The starting design was a 71-residue minibinder that laid its first and third helices against a HEPN domain protein from Sporomusaceae.

Target: MTAEGSVKELARYWLSKSLEAEESATLLFEHRQWSACVSRLYYASFYAMSALLVLRQLSYGRHSAVRASLHRDFVKTGALPVEAGMVYNRLFEWRQKADYEAFLEMNEQMAEDLLIQARDLLTILRKYAENEIG

Starting binder: MTDNEKLLSKLSKVHDAEAAIDPEAFEKAKKELEEEIEEQAKKGNPLARLVKQVLRDAMTELAIFVAENEQ

Co-folded model of the target and the binder:
């Protein structure tokens, strides 16, 4: 077994986790669980980014470092569109709010907007990773 | 289950516990994954080292304080 084969297998693991989280987010939205839906959309995006990073043999112990790498290594370089960075930031910010502030209750409209935007982001990220895997 | 499937299924439980913000489940999943990493490393499975690094990354996140406070 090769180190390159193991990297690709870990990348496929990350893509599988991403898809699973997105499917869960859809079900949570259908059951009117707005905050849980958005949380799962964040994790779906984080897992997809983790696939991109492992394919470059990068890893970070902090979610904020993954966000920084998206902008520095993918958006700034033109590898991914600016819109991907903007949507990732929006999802990241909702995760941060849940960790540090009295909650603003997520509502249906906000969750629906984020679900639509996150699906576009996930399509872009997973296609990029799939192309890198071959 | 293949050797890689054993590693990745246990890694999945770690990530599930992290996303659920469940320190008890995280600690249990971590211990099971650590045992599997050791077993796979003895077999020379190159995925073991990569999964070990991924586990370290999960432990490093800001929620690390919660996990460390449970030891």
């Amino acid at each position: 077994m090769t180190a390159e084969g193991s990297v690709k297998e870990l990348a496929r693991y990350w893509l599988s986790k991403s898809l699973e989280a997105e499917e869960s987010a859809t079900l949570l939205f259908e059951h009117r669980q707005w905050s849980a839906c958005v949380s799962r959309l964040y994790y779906a995006s984080f897992y997809a980014m983790s696939a991109l990073l492992v394919l470059r043999q990068l890893s970070y112990g902090r979610h904020s470092a993954v966000r920084a790498s998206l902008h520095r290594d993918f958006v700034k370089t033109g590898a991914l569109p600016v819109e991907a960075g903007m949507v990732y930031n929006r999802l990241f910010e909702w995760r941060q709010k849940a960790d540090y502030e009295a909650f603003l209750e997520m509502n249906e409209q906000m969750a629906e907007d984020l679900l639509i935007q996150a699906r576009d982001l996930l399509t872009i990220l997973r296609k990029y990773a799939e192309n890198e895997i071959g | 289950m293949t050797d890689n499937e054993k590693l990745l299924s246990k890694l999945s439980k770690v990530h599930d516990a992290e996303a659920a913000i469940d320190p008890e489940a995280f600690e249990k999943a971590k211990k099971e994954l650590e045992e599997e990493i050791e077993e796979q490393a003895k077999k020379g499975n190159p995925l073991a080292r990569l999964v070990k690094q991924v586990l370290r990354d999960a432990m490093t996140e800001l929620a690390i304080f919660v996990a460390e406070n449970e030891q």

All structures and binding effects here were computed, and none was tested experimentally.

Helix 1 ran along the target helix bearing Glu9, Tyr13, Trp14 and Lys17. Helix 3 stretched from the target's N-terminus, past Trp14, to its loop at Ser59 to Arg62. Each mutant was built on and compared with the running best, initially this design.

The first mutant was L11I/S12Y/D16T/L62F. Binder Leu11 and Ser12 had rested on target Tyr13, Ser12 and Asp16 had bonded to target Lys17, and Leu62 had no lasting partner. On taking these mutations, the binder was predicted to engage far more weakly. It could not be placed reliably, and no single mutation could be blamed.

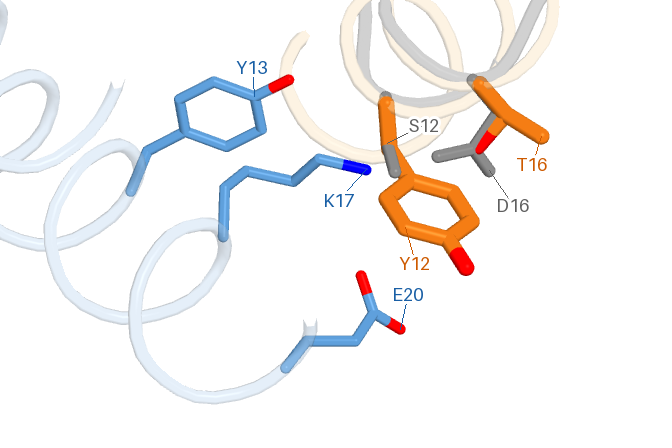
S12Y and D16T overlaid on the earlier pose, with old side chains gray, new ones orange, and target Tyr13, Lys17 and Glu20 blue. These views use one predicted model apiece and draw its polar contacts as dashes; the text goes by what most predictions agree on, which may be fewer bonds.

H15L replaced a histidine that hydrogen-bonded to target Tyr13 and lay against both Tyr13 and Trp14. With leucine, modelled binding weakened sharply, leaving no dependable pose. This aromatic patch probably suits a flat ring with a polar edge, and leucine offers neither.

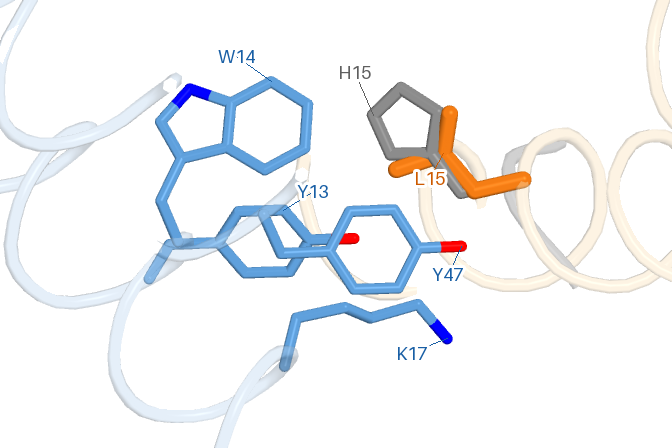
H15L beside target Tyr13, Trp14, Lys17 and Tyr47.

S12E changed the serine touching target Tyr13 and Lys17. It appeared to impair predicted binding severely, and no clear complex formed. Although glutamate might have paired with the lysine, it perhaps added too much negative charge near binder Asp16 and target Glu20.

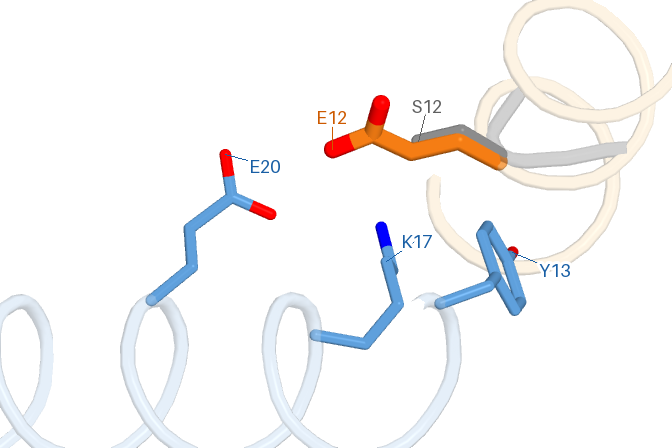
S12E on the earlier pose, near target Tyr13, Lys17 and Glu20.

E18I/L47D altered a glutamate that only grazed target Tyr43 and His63, and a leucine seated on target Ser6. Computed affinity fell steeply as a result, and the placement became uncertain. Partly burying an aspartate could be costly, though its effect was not isolated.

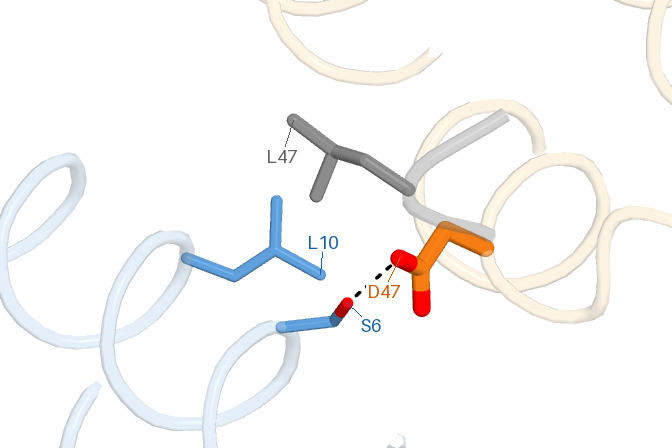
L47D beside target Ser6 and Leu10.

L8F/D16L/E18L/E61L enlarged a leucine lying on target Glu9 and Tyr13 and removed three acids. Of these, Asp16 had paired with target Lys17, and Glu61 had bonded to target Gly61, His63 and Arg95. Engagement was expected to be greatly impaired, with no trustworthy pose. Losing salt bridges on both helices was a plausible cause.

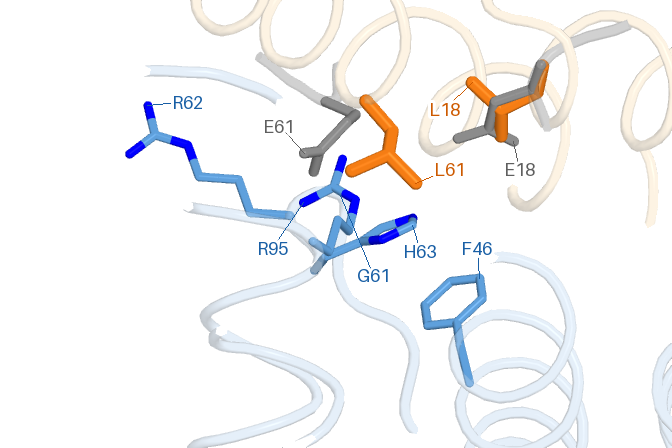
E61L and E18L on the earlier pose, with target Phe46, Gly61, Arg62, His63 and Arg95.

N4M/L8R/L11W/S12F rebuilt the face of helix 1 that met target Glu9, Tyr13 and Lys17. With these mutations, predicted binding was far weaker and the orientation unresolved. Four larger side chains may have crowded the helices apart.

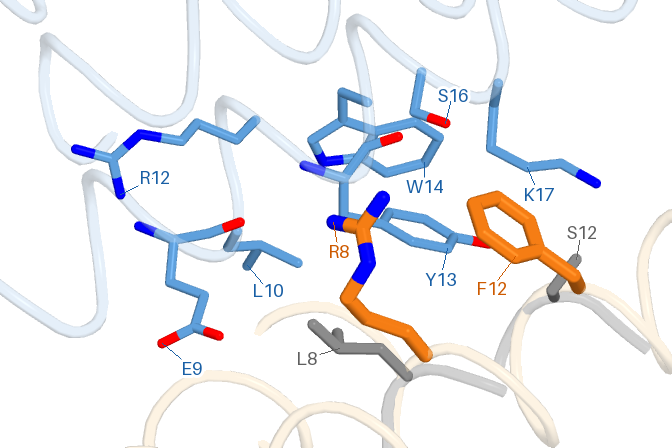
L8R and S12F on the earlier pose, along the target helix from Glu9 to Lys17.

L8M/D16S changed the leucine against target Glu9 and Tyr13 and the aspartate paired with target Lys17. It seemed to damage modelled binding badly, giving no credible complex. The missing salt bridge was one suspect, but methionine's flexibility could also have mattered.

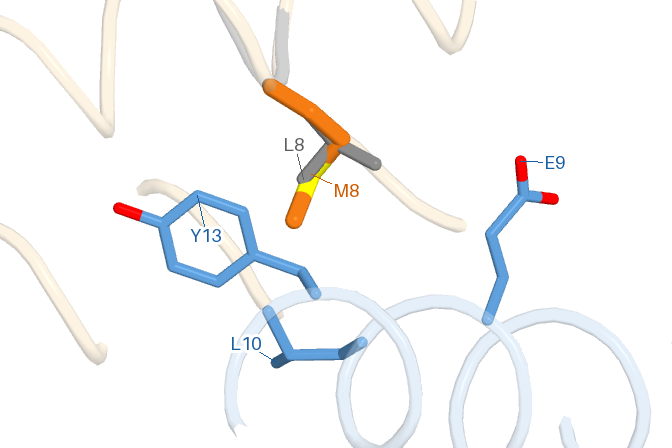
L8M on the earlier pose, near target Glu9, Leu10 and Tyr13.

E70A removed a charge near the end of helix 3 that made no persistent target contact. Predicted affinity increased, and this mutant became the running best. Ala70 also stayed clear of the target, while binder Leu47 gained a backbone hydrogen bond to target Ser6. The contacts did not explain how so distant a mutation helped.

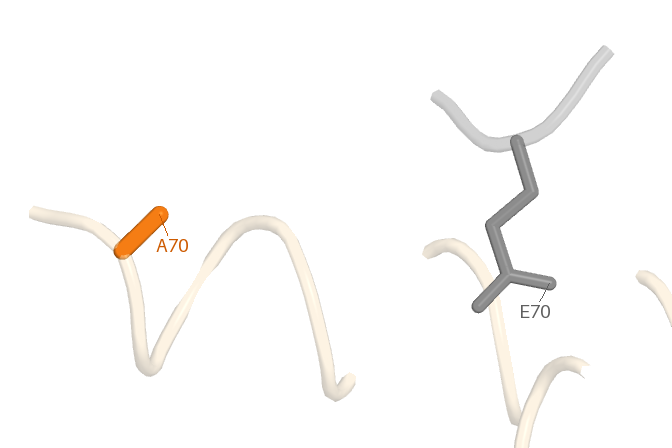
E70A, with the old binder laid onto the new pose and no target residue close enough to draw.

L8F put a ring in place of the leucine that now leaned only on target Tyr13. The binder was expected to engage less well. Phe8 reached target Glu9, Leu10 and Tyr13, and binder Glu18 gained a hydrogen bond to target His63. However, binder Ser12 lost its hold on Tyr13, and Leu47 its new backbone bond, suggesting that the ring won contacts by shifting the binder.

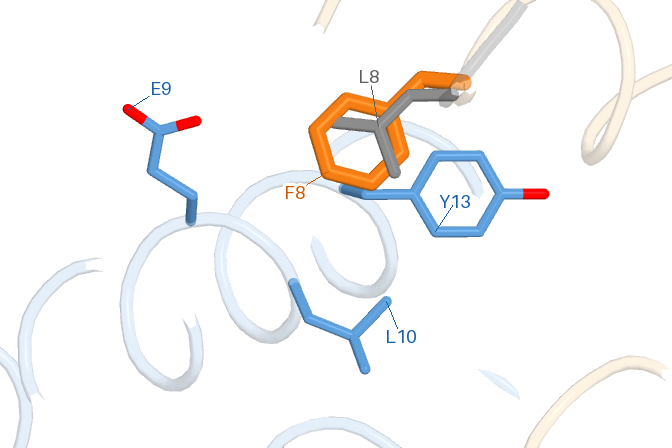
L8F against target Glu9, Leu10 and Tyr13.

H15L was then made on the Ala70 background, again removing the histidine at target Tyr13 and Trp14. With it, computed binding weakened drastically and no pose was convincing, reinforcing the case for a polar ring there.

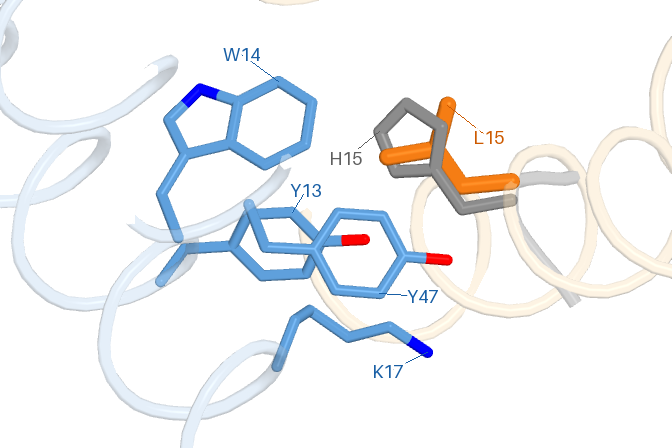
H15L on the earlier pose, beside target Tyr13, Trp14, Lys17 and Tyr47.

L47N substituted an amide for the leucine that covered target Ser6 and shared a backbone hydrogen bond with it. This appeared to harm predicted binding greatly, and the binder found no settled position. The start of helix 3 probably needed a nonpolar anchor.

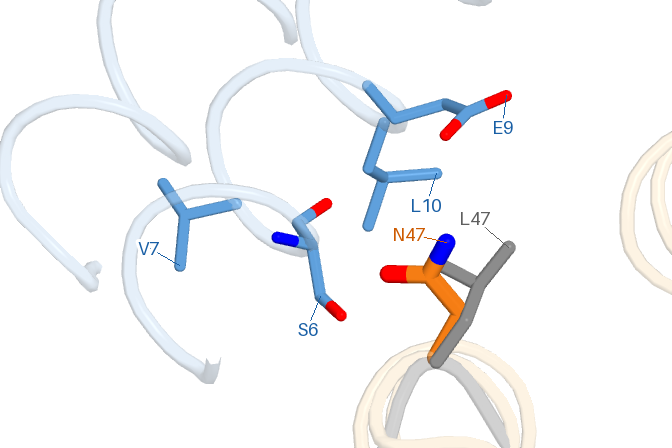
L47N on the earlier pose, near target Ser6, Val7, Glu9 and Leu10.

V54Q/T60Q replaced a valine against target Leu10 and Trp14 and a threonine against target Gly61. As a result, computed affinity rose greatly, and both mutations entered the running best. Gln54 kept the valine's packing and added a hydrogen bond to Trp14, whereas Gln60 simply stayed on Gly61. An amide accepting a bond from the indole NH seemed the likelier explanation, although neither mutation was tried alone.

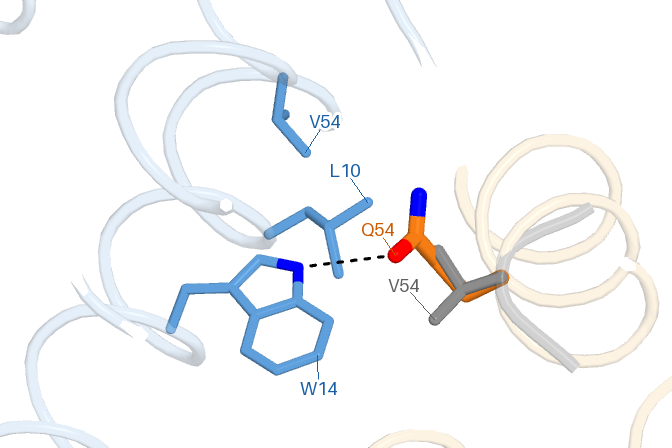
Binder V54Q with the target's Leu10, Trp14 and Val54.

L50A/E61F trimmed the leucine on target Ser6 and Val7 and replaced the glutamate lying along target Gly61, Arg62 and His63. Engagement was predicted to suffer heavily, with no reliable arrangement. Alanine may have left a gap, or the rigid ring may have fitted the loop poorly.

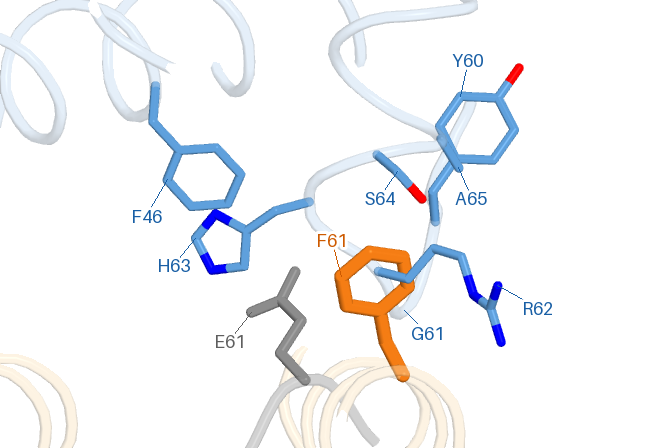
E61F on the earlier pose, with target Phe46 and Tyr60 through Ala65.

S12M/Q60T/E61R/F65S spanned both helices. Binder Ser12 had contacted target Tyr13 and Lys17, Gln60 and Glu61 the target's Gly61 loop, and Phe65 target Arg95 and Asp99. With these four, modelled binding improved, giving a new running best.

Met12 kept the Tyr13 contacts without the Lys17 bond, and Thr60 still touched Gly61. Arg61 retained the backbone pairing with Gly61, reached target Phe46 and hydrogen-bonded to the backbone of target Tyr60, while Ser65 bonded to Arg95. Binder Leu11, His15 and Asp57 also gained contacts with target Tyr13, Lys17 and Ser59, respectively. Arginine's reach and hydrogen-bond donors plausibly suited the loop, but the credit belonged to the set.

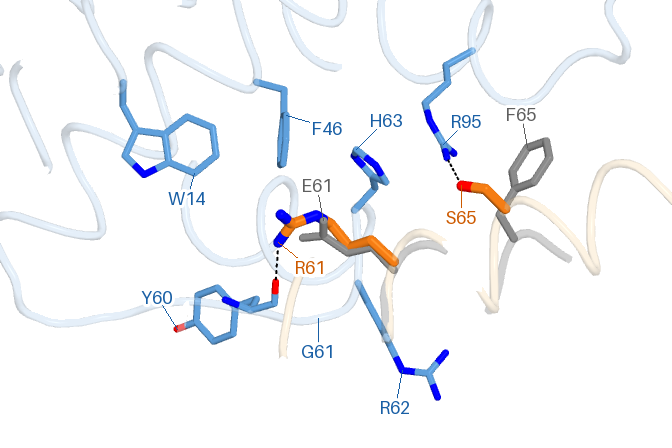
E61R and F65S with target Trp14, Phe46, Tyr60 through His63, and Arg95.

L47N/Q54M changed the leucine on target Ser6 and the glutamine bonded to target Trp14. The pair appeared to weaken predicted binding severely. Asn47 touched target Ser6 and Leu10, and Met54 target Leu10 and Trp14, but both positions lost their hydrogen bonds. Binder Leu50 slid from target Ser6 and Val7 to target Leu10 and Val54. Since L47N had been harmful alone, methionine's share was unclear.

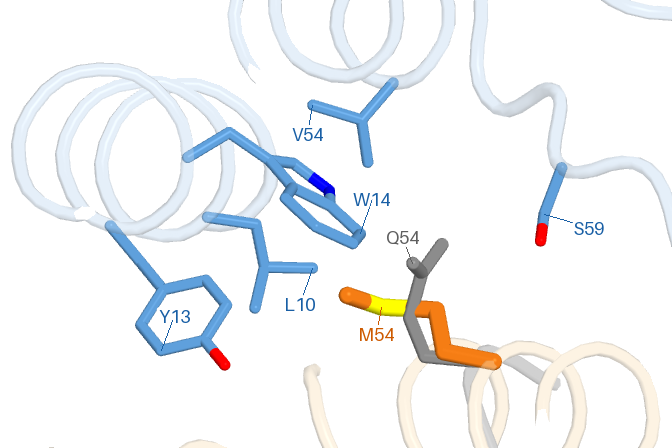
Q54M among target Leu10, Tyr13, Trp14, Val54 and Ser59.

L50Y enlarged the leucine on target Ser6 and Val7. Computed affinity roughly held, and the running best stood. Tyr50 kept both contacts and added target Ala3, but binder Asn4 left target Glu9 and binder Pro46 left Ser6, so gains and losses may have cancelled.

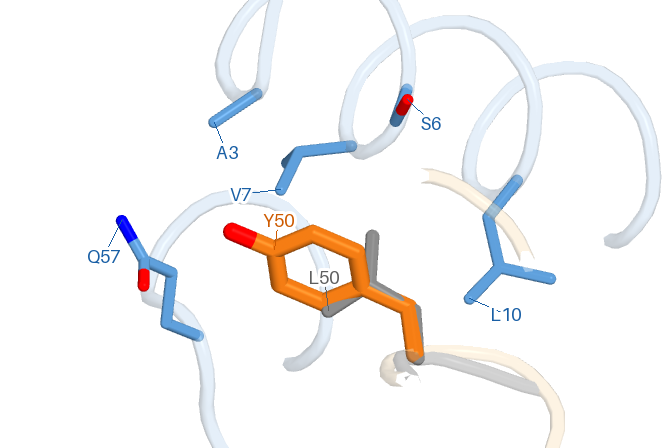
L50Y near target Ala3, Ser6, Val7, Leu10 and Gln57.

N4I/P46N replaced an asparagine bonded to target Glu9 and a proline against target Met1 and Ser6. Engagement was expected to stay about the same, and the mutations were not kept. Ile4 moved to Met1, Asn46 bonded to Met1's backbone and touched target Ala3, and binder Leu8 lost Glu9. This edge apparently tolerated an exchange of contacts.

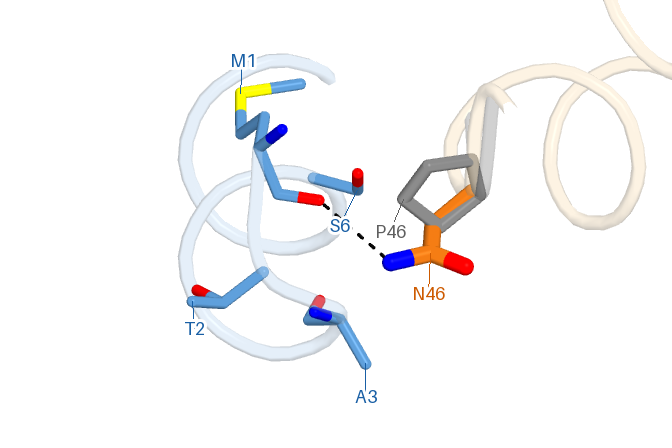
P46N beside target Met1, Thr2, Ala3 and Ser6.

The best design overall carried S12M/V54Q/E61R/F65S/E70A. It was predicted to bind far better than the start, with a confidently modelled interface.

Best binder: MTDNEKLLSKLMKVHDAEAAIDPEAFEKAKKELEEEIEEQAKKGNPLARLVKQQLRDAMTRLAISVAENAQ

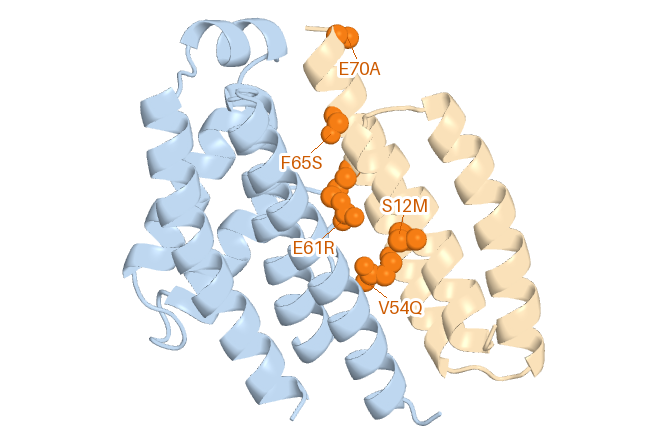
The whole final complex, with the target pale blue, the binder pale orange and side chains differing from the start as orange spheres.

The predictions favored a binder that gripped target Tyr13 and Trp14 from both helices. On helix 1, that meant aliphatic side chains at 8, 11 and 12, histidine at 15, and an acid at 16 facing target Lys17, though that acid was never tested alone. On helix 3, it meant leucine at 47 and a large side chain at 50 over target Ser6, with glutamine at 54 to pack against and hydrogen-bond to Trp14. Binder Asp57 and Arg61 held the target loop's backbone, while Ser65 and Glu68 gave target Arg95 polar partners. Alanine was preferred to glutamate at binder position 70, and positions 4 and 46 seemed permissive. The clearest things to avoid in the binder were phenylalanine at 8, glutamate at 12, leucine at 15 and a small polar residue at 47.